Minibinder mutants against an HTH tetR-type domain-containing protein

The surface covered by this minibinder was a mostly greasy patch on the target's helices, rich in leucine, isoleucine, phenylalanine and tryptophan, with polar loops and a few charged residues around its rim. The target was an HTH tetR-type domain-containing protein, a member of a class best known for DNA-binding regulators. Structures and binding changes alike came from a structure prediction model, not from experiments.

Target sequence: MQRVRGTNKVLAANQRQKIIDVASRLMSEKGYKAATFQEIADKVGIHKSTIFHYFKNKEELLLAILRSSIEGSTERLTRLVEDTSLSPEEKLRAAIRTHLDLLVKYKDNVNVYNSELRFLSVEKRHGYLRKRKLYGHCIEHIVDELKKQNAGYFKGLDTKIVAFAILGMCNWVGRWYRENGRYTLKEIAEMFYRLIMPY

Starting binder sequence: SDEFLKIFFPSFFAMFLEIGDDLEDEDDPPFNPSFLKELEKFAEKFHDDFFENFKKNPGNPPSPDYKFLYDFFIKFIKIVQDYYKK

The two are predicted to dock like this:
Amino acid sequence: MQRVRGTNKVLAANQRQKIIDVASRLMSEKGYKAATFQEIADKVGIHKSTIFHYFKNKEELLLAILRSSIEGSTERLTRLVEDTSLSPEEKLRAAIRTHLDLLVKYKDNVNVYNSELRFLSVEKRHGYLRKRKLYGHCIEHIVDELKKQNAGYFKGLDTKIVAFAILGMCNWVGRWYRENGRYTLKEIAEMFYRLIMPY
Amino acid sequence: SDEFLKIFFPSFFAMFLEIGDDLEDEDDPPFNPSFLKELEKFAEKFHDDFFENFKKNPGNPPSPDYKFLYDFFIKFIKIVQDYYKK
């Protein structure tokens, strides 16, 4: 008797995530409208009715795709921000690297975000955007710590706009980065850190 | 890879800024189309200036002119900041 009710919750969460991952890839490849529950079920290896156990409709699945990446990303970045063993400079360096790693990890989710967000109702879109603000606040916090440590850092510049520019610069990598290209993510992250924190 | 950067850099900034405005806090007004076009022109000029600078200072590993990149980053932030002051 290896499985109990607590184990069933873990198995259900894993299957839900498998559905999200497959759906993310399909929506990234062919778009929201063309990705069907039937095709998703076939690729996961389940009956279509099993998907409806987890998601009432395709809009709810789209929302889950977007939430999955932003909630996981925010959790990782929050742990970094709260690490009292790191200086603000170390936090910024690690945050840039972490953000680049997350762009690669969630490539399909990012593509869906960029092209398919419009298929969410206004209410669901706003709810999702509130969750994205938590991620951005992590970067703002690091920038604020830097400015408090050294008034010369980003002198005269608004903290929110600095954080936004850092994220925008990093997001650019998602458009051109290839694993077999000239630069590793580690090298790219260090170049970007040096750009905004001159030697 | 240099051709890739030249093609995508202006589009990336324009797309990011437009998406960011639509998805940011309601307290921040969206960028109007005239301002977005101004940002695209600035980003295109950055690409041209970056690649000209890069041609003059080839390296292995690549040795970007960090002062040039830093100056671009600061100028970009000031442009956006000044927009919101209006």

In the starting model, two binder helices did most of the work. Helix 1 laid phenylalanines F8, F9 and F12 against the target's W172, while F16 and L17 met F164. Helix 3 placed Y66, L69 and F73 around the target's L195, and I77 among L157, I161, V162 and A165. Each mutant below was built on the working design of the moment and compared with it.

The first mutant combined I to W at position 77 with Q to M at position 81, both on helix 3. I77 sat among the target's L157, I161, V162 and A165, and Q81 hydrogen-bonded to the backbone of G156 and D158 while resting on L157. Predicted affinity was lower, and the working design stayed as it was. The model could not place either new side chain reliably, so the contacts don't explain the drop. Tryptophan's bulk may have been a poor fit at 77, but the two mutations were not separated.

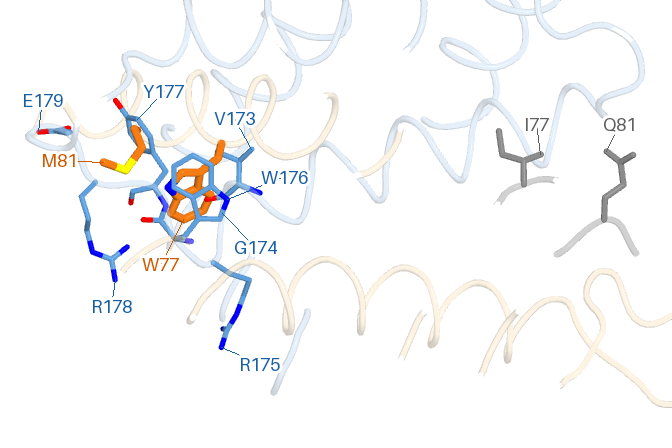
I77W and Q81M, old side chains gray, new ones orange and target residues V173 to E179 blue, with the mutant laid onto the earlier design's pose. Dashes in these pictures mark polar contacts in a single prediction; the discussion ignores those that don't recur across predictions.

The mutation E to K at position 24 reversed a charge on helix 1. E24 had only grazed the target's K160. Predicted binding was about the same, and the mutation was not kept. K24 made no lasting contact with the target, which probably explains why so little changed.

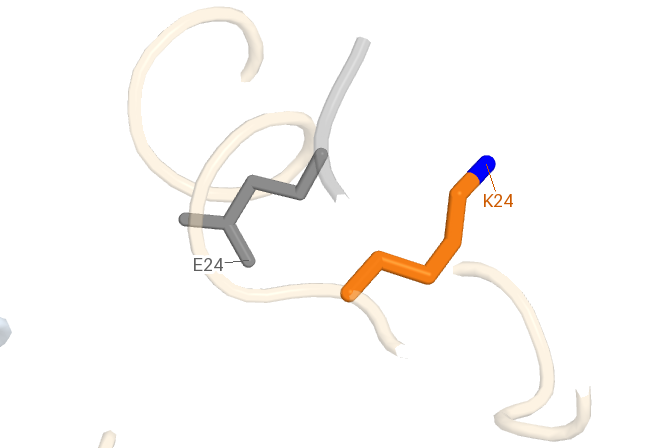
E24K, with the old binder laid onto the new pose and no target residue close enough to be drawn.

Y to H at position 70 changed a helix 3 residue whose ring lay against the target's I196 and P198. Predicted affinity was higher, and H70 became part of the working design. The histidine hydrogen-bonded to the backbone of L195 and I196 and to Y199, while still resting on P198 and Y199. A smaller polar ring that kept some packing and added hydrogen bonds is a likely reason.

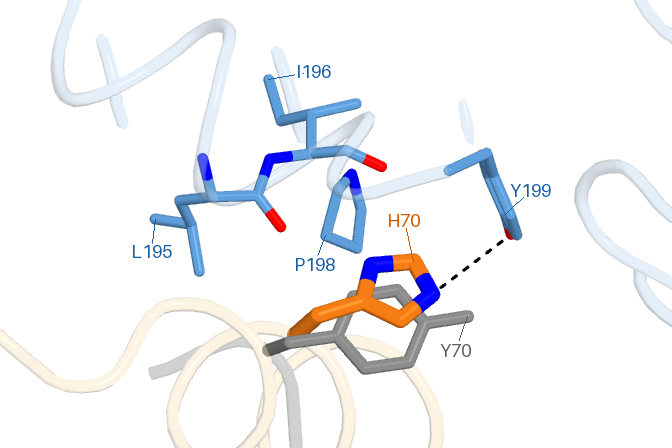
Y70H beside target residues L195, I196, P198 and Y199.

Another mutant carried three mutations: A to G at position 14 and E to M at position 18 on helix 1, and Y to K at position 84 on helix 3. A14 touched W172, E18 lay against G168 and hydrogen-bonded to N171, and Y84 had no stable partner on the target. Binding was predicted to be stronger, so all three were carried forward. G14 kept only light contact with G168, M169 and W172, M18 lay on L167 and G168, and K84 skimmed I161. Elsewhere, the binder's S11 reached F192 and L17 reached W172, though K6 came near the like-charged R178. Which mutation helped can't be told from this mutant.

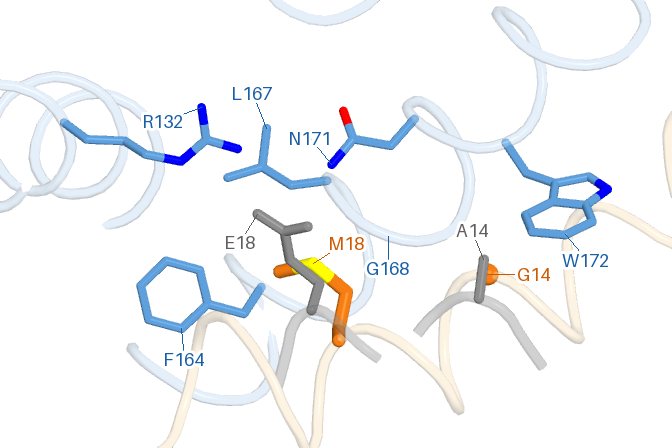
E18M and A14G, with target residues R132, F164, L167, G168, N171 and W172.

At position 10 on helix 1, P to Q replaced a proline that rested on the target's W172. The predicted affinity hardly moved, and P10 was retained. Q10 lay on W176 instead. The binder's E26 gained a hydrogen bond to H126 and K6 moved away from R178, but K6 also lost its backbone hydrogen bond to W176, and F8 lost F192. These gains and losses may have roughly cancelled.

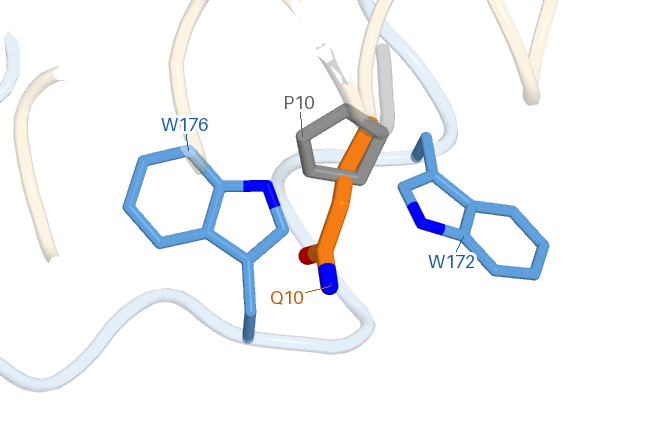
P10Q beside target residues W172 and W176.

F to V at position 73 shortened a helix 3 side chain that packed against the target's A165, I166, L195 and I196. The mutant was predicted to bind more weakly, and F73 stayed. V73 reached only L195. The smaller side chain probably left part of this nonpolar surface uncovered.

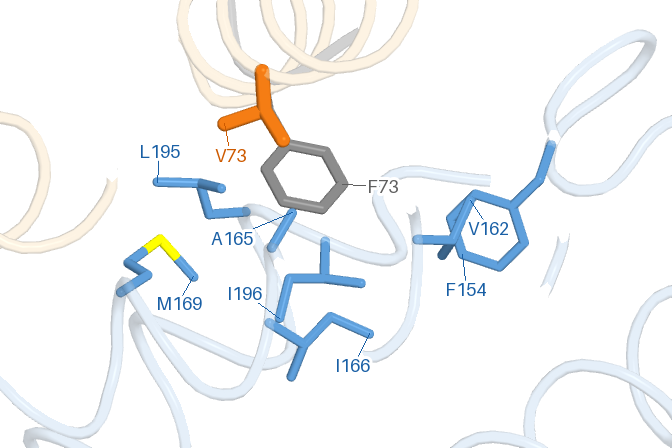
F73V with target residues F154, V162, A165, I166, M169, L195 and I196.

The next mutant paired P to D at position 10 with M to E at position 18, the latter restoring the original glutamate. Both sit on helix 1, where P10 touched W172 and M18 covered L167 and G168. Predicted binding was stronger, and both mutations joined the working design. D10 only brushed W172, while E18 hydrogen-bonded to N171. The binder's E3 also gained a hydrogen bond to the backbone of Y183, though K6 lost its backbone hydrogen bond to W176 and F8 lost F192. The added hydrogen bonds may have helped, but the credit can't be divided between the two mutations.

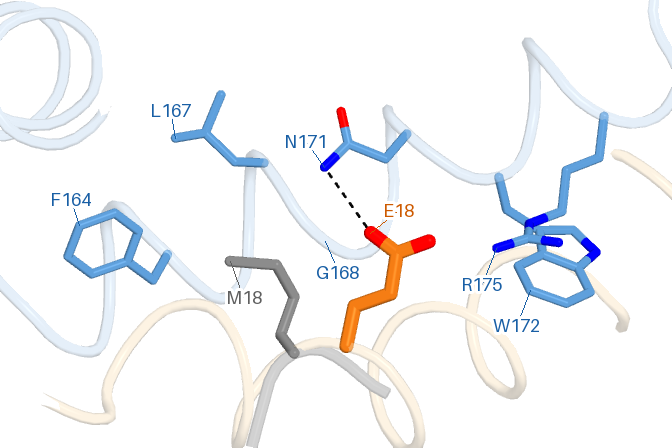
M18E with target residues F164, L167, G168, N171, W172 and R175.

K to R at position 6 and S to E at position 11 were made together on helix 1. K6 lay on W176, and S11 sat by M169 and F192. Predicted affinity was far lower, and neither mutation was kept. R6 held no stable contact. E11 touched more of the target than serine had, namely M169, W172, V173, W176 and F192, with hydrogen bonds to W176 and the backbone of V173. At the same time, E3 lost its contacts with G181 and Y183. Placing a charge among mostly nonpolar residues was probably costly, although K6R may have contributed.

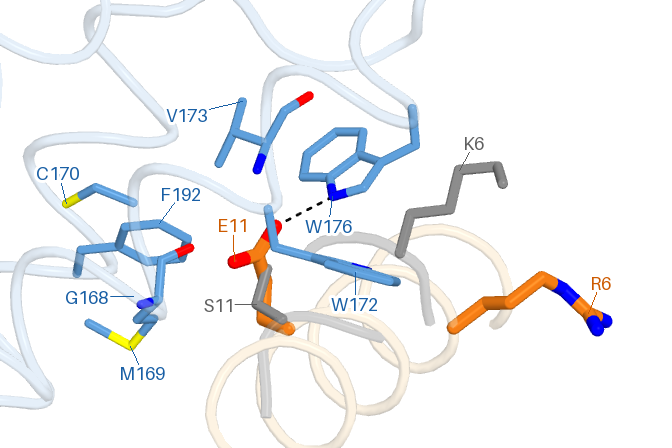
S11E and K6R with target residues G168, M169, C170, W172, V173, W176 and F192.

D to L at position 25 removed a negative charge near the end of helix 1, where D25 formed a salt bridge with the target's K133. Predicted affinity was higher, and L25 entered the working design. The leucine lay on L129, and its backbone hydrogen-bonded to K133. Some neighboring contacts went, including those of L23 with K160 and I161. Nonpolar contact with L129 apparently outweighed the lost salt bridge.

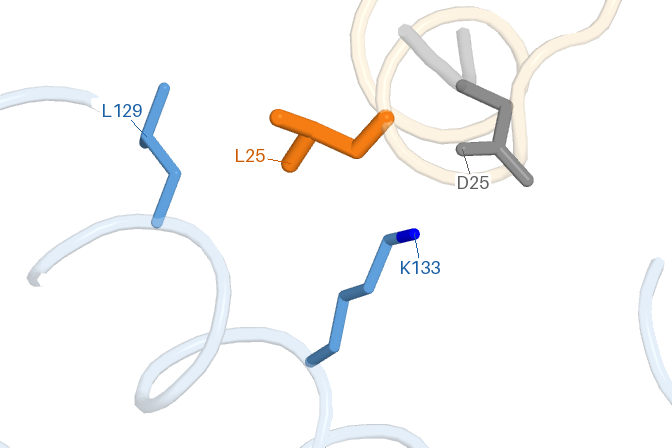
D25L beside target residues L129 and K133.

Two methionines came next: I to M at position 19 on helix 1 and F to M at position 73 on helix 3. I19 met F164, while F73 packed against A165, I166, M169, L195 and I196. The outcome was weaker predicted binding, and the working design was unchanged. M19 gained I161 and A165, but M73 kept only L195 and I196. Losing the broad aromatic ring at 73 is a plausible cause, though the two mutations were not tested apart.

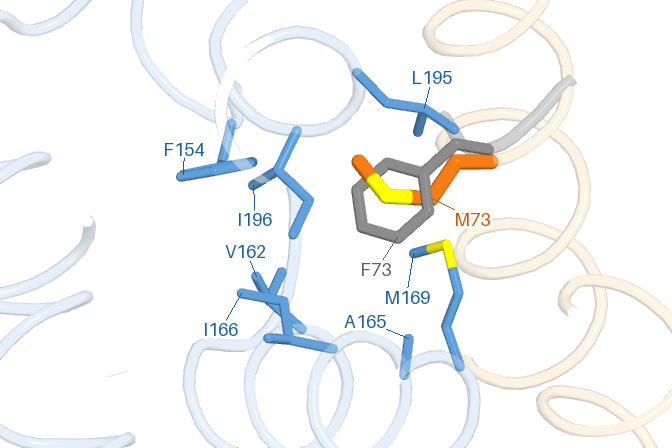
F73M with target residues F154, V162, A165, I166, M169, L195 and I196.

L to Q at position 25 put a polar side chain where L25 had covered L129 and hydrogen-bonded to K133 through its backbone. Predicted affinity was lower, and leucine was kept. Q25 just grazed Y113 and L129, even as the neighboring E26 formed a salt bridge with K133. A polar side chain was probably a poorer match for L129.

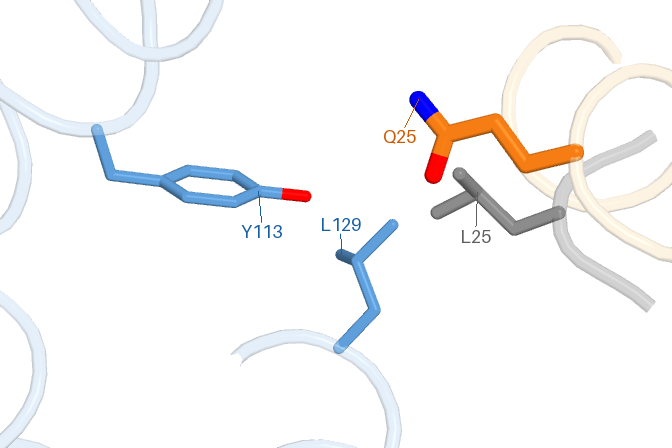
L25Q, with the old binder laid onto the new pose and target residues Y113 and L129 drawn.

A triple mutant joined D to Q at position 10 on helix 1 with L to P at position 69 and I to T at position 77 on helix 3. D10 had skimmed W172, L69 rested on L195, and I77 contacted L157, I161, V162 and A165. Predicted binding was much weaker, and none of the three was adopted. P69 and T77 kept the same target partners, and Q10 gained a backbone hydrogen bond to W172, but E3 lost G181 and its hydrogen bonds to the backbone of R182 and Y183. Proline often disrupts helices, so L69P is a suspect, not a proven cause.

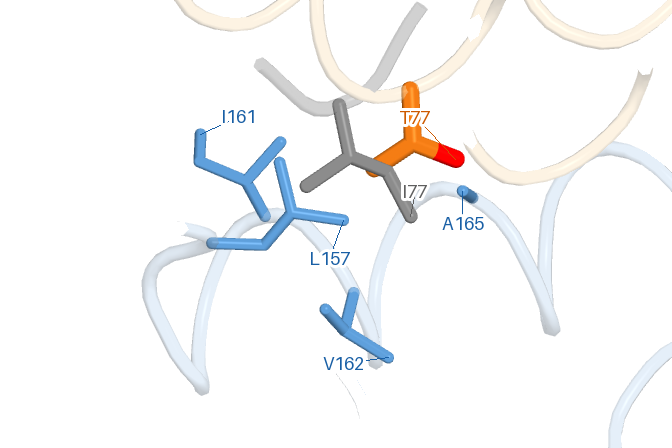
I77T with target residues L157, I161, V162 and A165.

E to L at position 3, N to Q at position 60 and V to W at position 80 changed helix 1, a loop and helix 3 together. E3 touched G181, R182 and Y183 and hydrogen-bonded to the backbone of the last two; N60 came near R182, and V80 lay on I161. Predicted affinity dropped sharply, and the working design stood. L3 still met R182 and Y183 but had lost the hydrogen bonds, as expected for a nonpolar side chain. Q60 had no stable contact, and W80 remained on I161. K6 also left W176, and the share of each mutation is unknown.

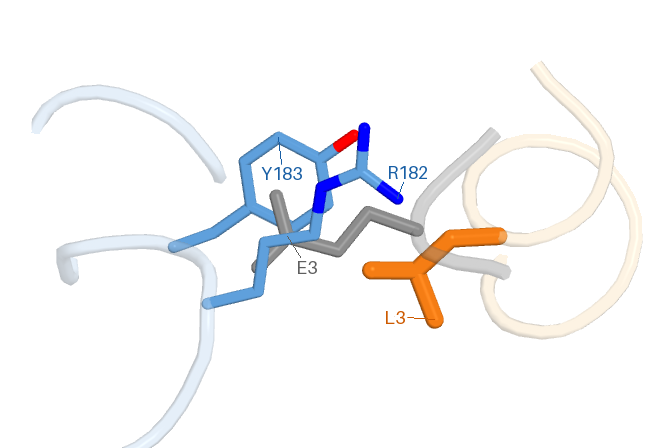
E3L, with the old binder laid onto the new pose and target residues R182 and Y183 drawn.

I to F at position 7 on helix 1 was combined with D to E at position 27 in the loop after it. I7 was surrounded by W176, Y183, I188, M191 and F192, and D27 formed a salt bridge with K133. The mutant was predicted to bind far more weakly and was set aside. F7 lost Y183 and F192, and E27 lost K133. The larger ring may have fitted poorly, and the missing salt bridge may have added to the loss.

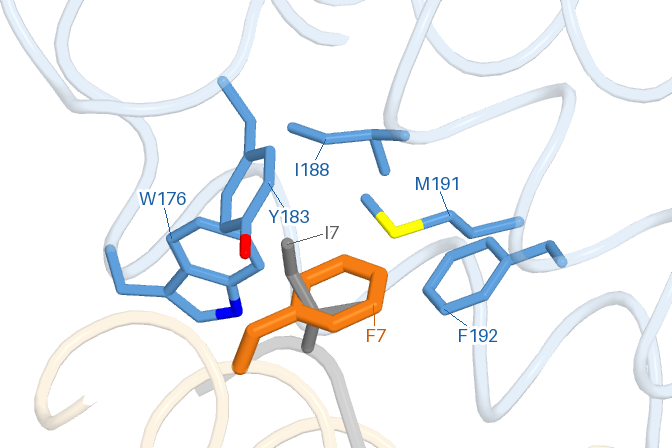
I7F with target residues W176, Y183, I188, M191 and F192.

S to N at position 11 and L to M at position 23, on helix 1, were joined by Q to W at position 81 on helix 3. S11 hydrogen-bonded to the backbone of M169 and touched M169 and F192, L23 lay on F164, and Q81 hydrogen-bonded to the backbone of G156 and D158 while covering L157, D158 and I161. Predicted affinity was again far lower, and no mutation was kept. N11 met W172 and F192 and hydrogen-bonded to W176, M23 made only faint contact with F164, and W81 kept D158 alone. Loss of glutamine's hydrogen bonds probably contributed, but the mutations were not separated.

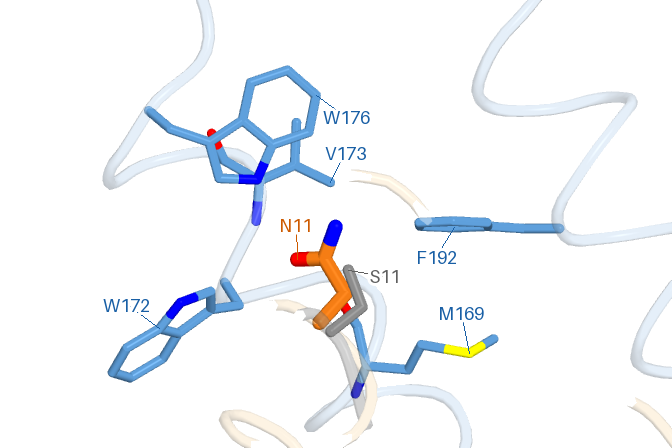
S11N with target residues M169, W172, V173, W176 and F192.

E to D at position 3, I to L at position 7 and Q to N at position 81 were milder swaps at the same contact points: E3 on the 181 to 183 loop, I7 in its nonpolar pocket, and Q81 by G156 and D158. Predicted binding was weaker, and the working design was retained. L7 kept every partner of I7. D3 lost G181 and the hydrogen bond to the backbone of Y183, and N81 lost the one to G156. The shorter acid and amide probably reached less of the target.

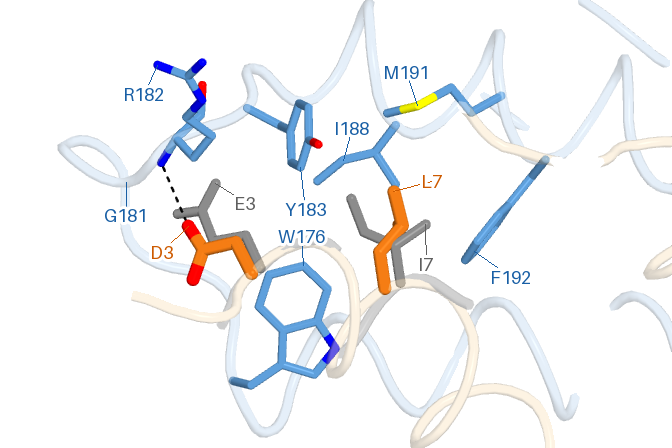
I7L and E3D with target residues W176, G181, R182, Y183, I188, M191 and F192.

N to A at position 60 trimmed a loop residue that had only just reached R182. Predicted affinity was essentially unchanged, and N60 was kept. A60 had no lasting contact, so there was probably little to lose.

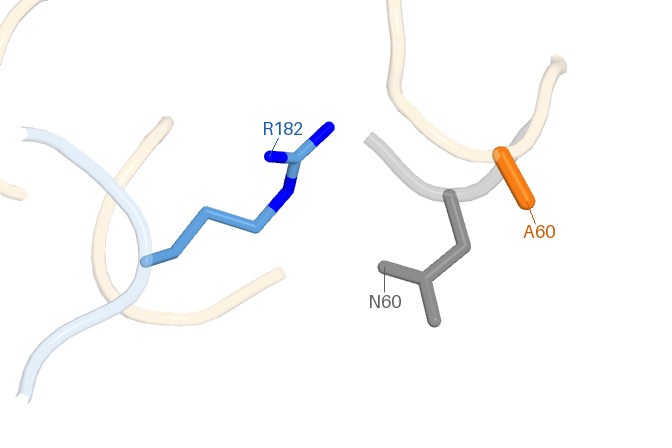
N60A beside target residue R182.

The best design was therefore the one reached with D25L. It differed from the start by P10D, A14G, D25L, Y70H and Y84K, with E18 back to its original identity, and its predicted binding was far stronger than the starting design's.

Final binder sequence: SDEFLKIFFDSFFGMFLEIGDDLELEDDPPFNPSFLKELEKFAEKFHDDFFENFKKNPGNPPSPDYKFLHDFFIKFIKIVQDYKKK

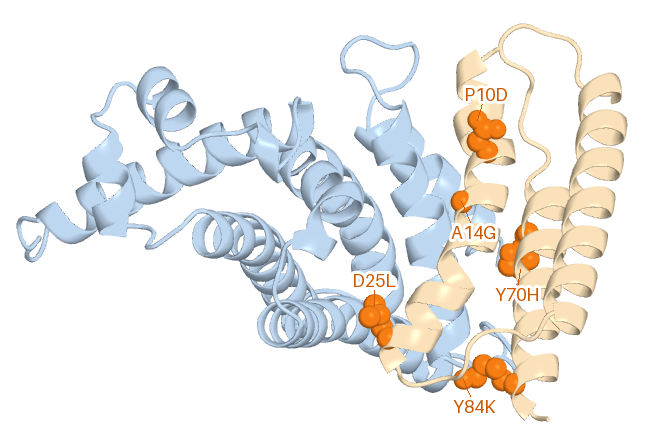
The whole final complex, target pale blue and binder pale orange, with side chains that differ from the start as orange spheres.

Overall, the predictions favored a binder that covers the target's nonpolar helices closely and meets its loops with well-placed polar groups. On helix 3, position 73 favored a large aromatic side chain: valine alone was worse, as was methionine alongside I19M. Histidine was favored over tyrosine at 70. Isoleucine at 77 and glutamine at 81 were never improved upon, though their replacements always came in combinations. On helix 1, position 25 gave the clearest lesson, with leucine favored over both aspartate and glutamine beside L129. The combined mutants also lean toward keeping glutamate at 3, isoleucine at 7 and small serine at 11. It seems wise to avoid a charge at 11, proline within helix 3, and changes that cost the hydrogen bonds to the backbone of G156, D158, R182 and Y183. Positions 24 and 60 tolerated K and A, respectively, and so offer little leverage. The separate effects of G14, K84, D10 and the residue at 18 remain open.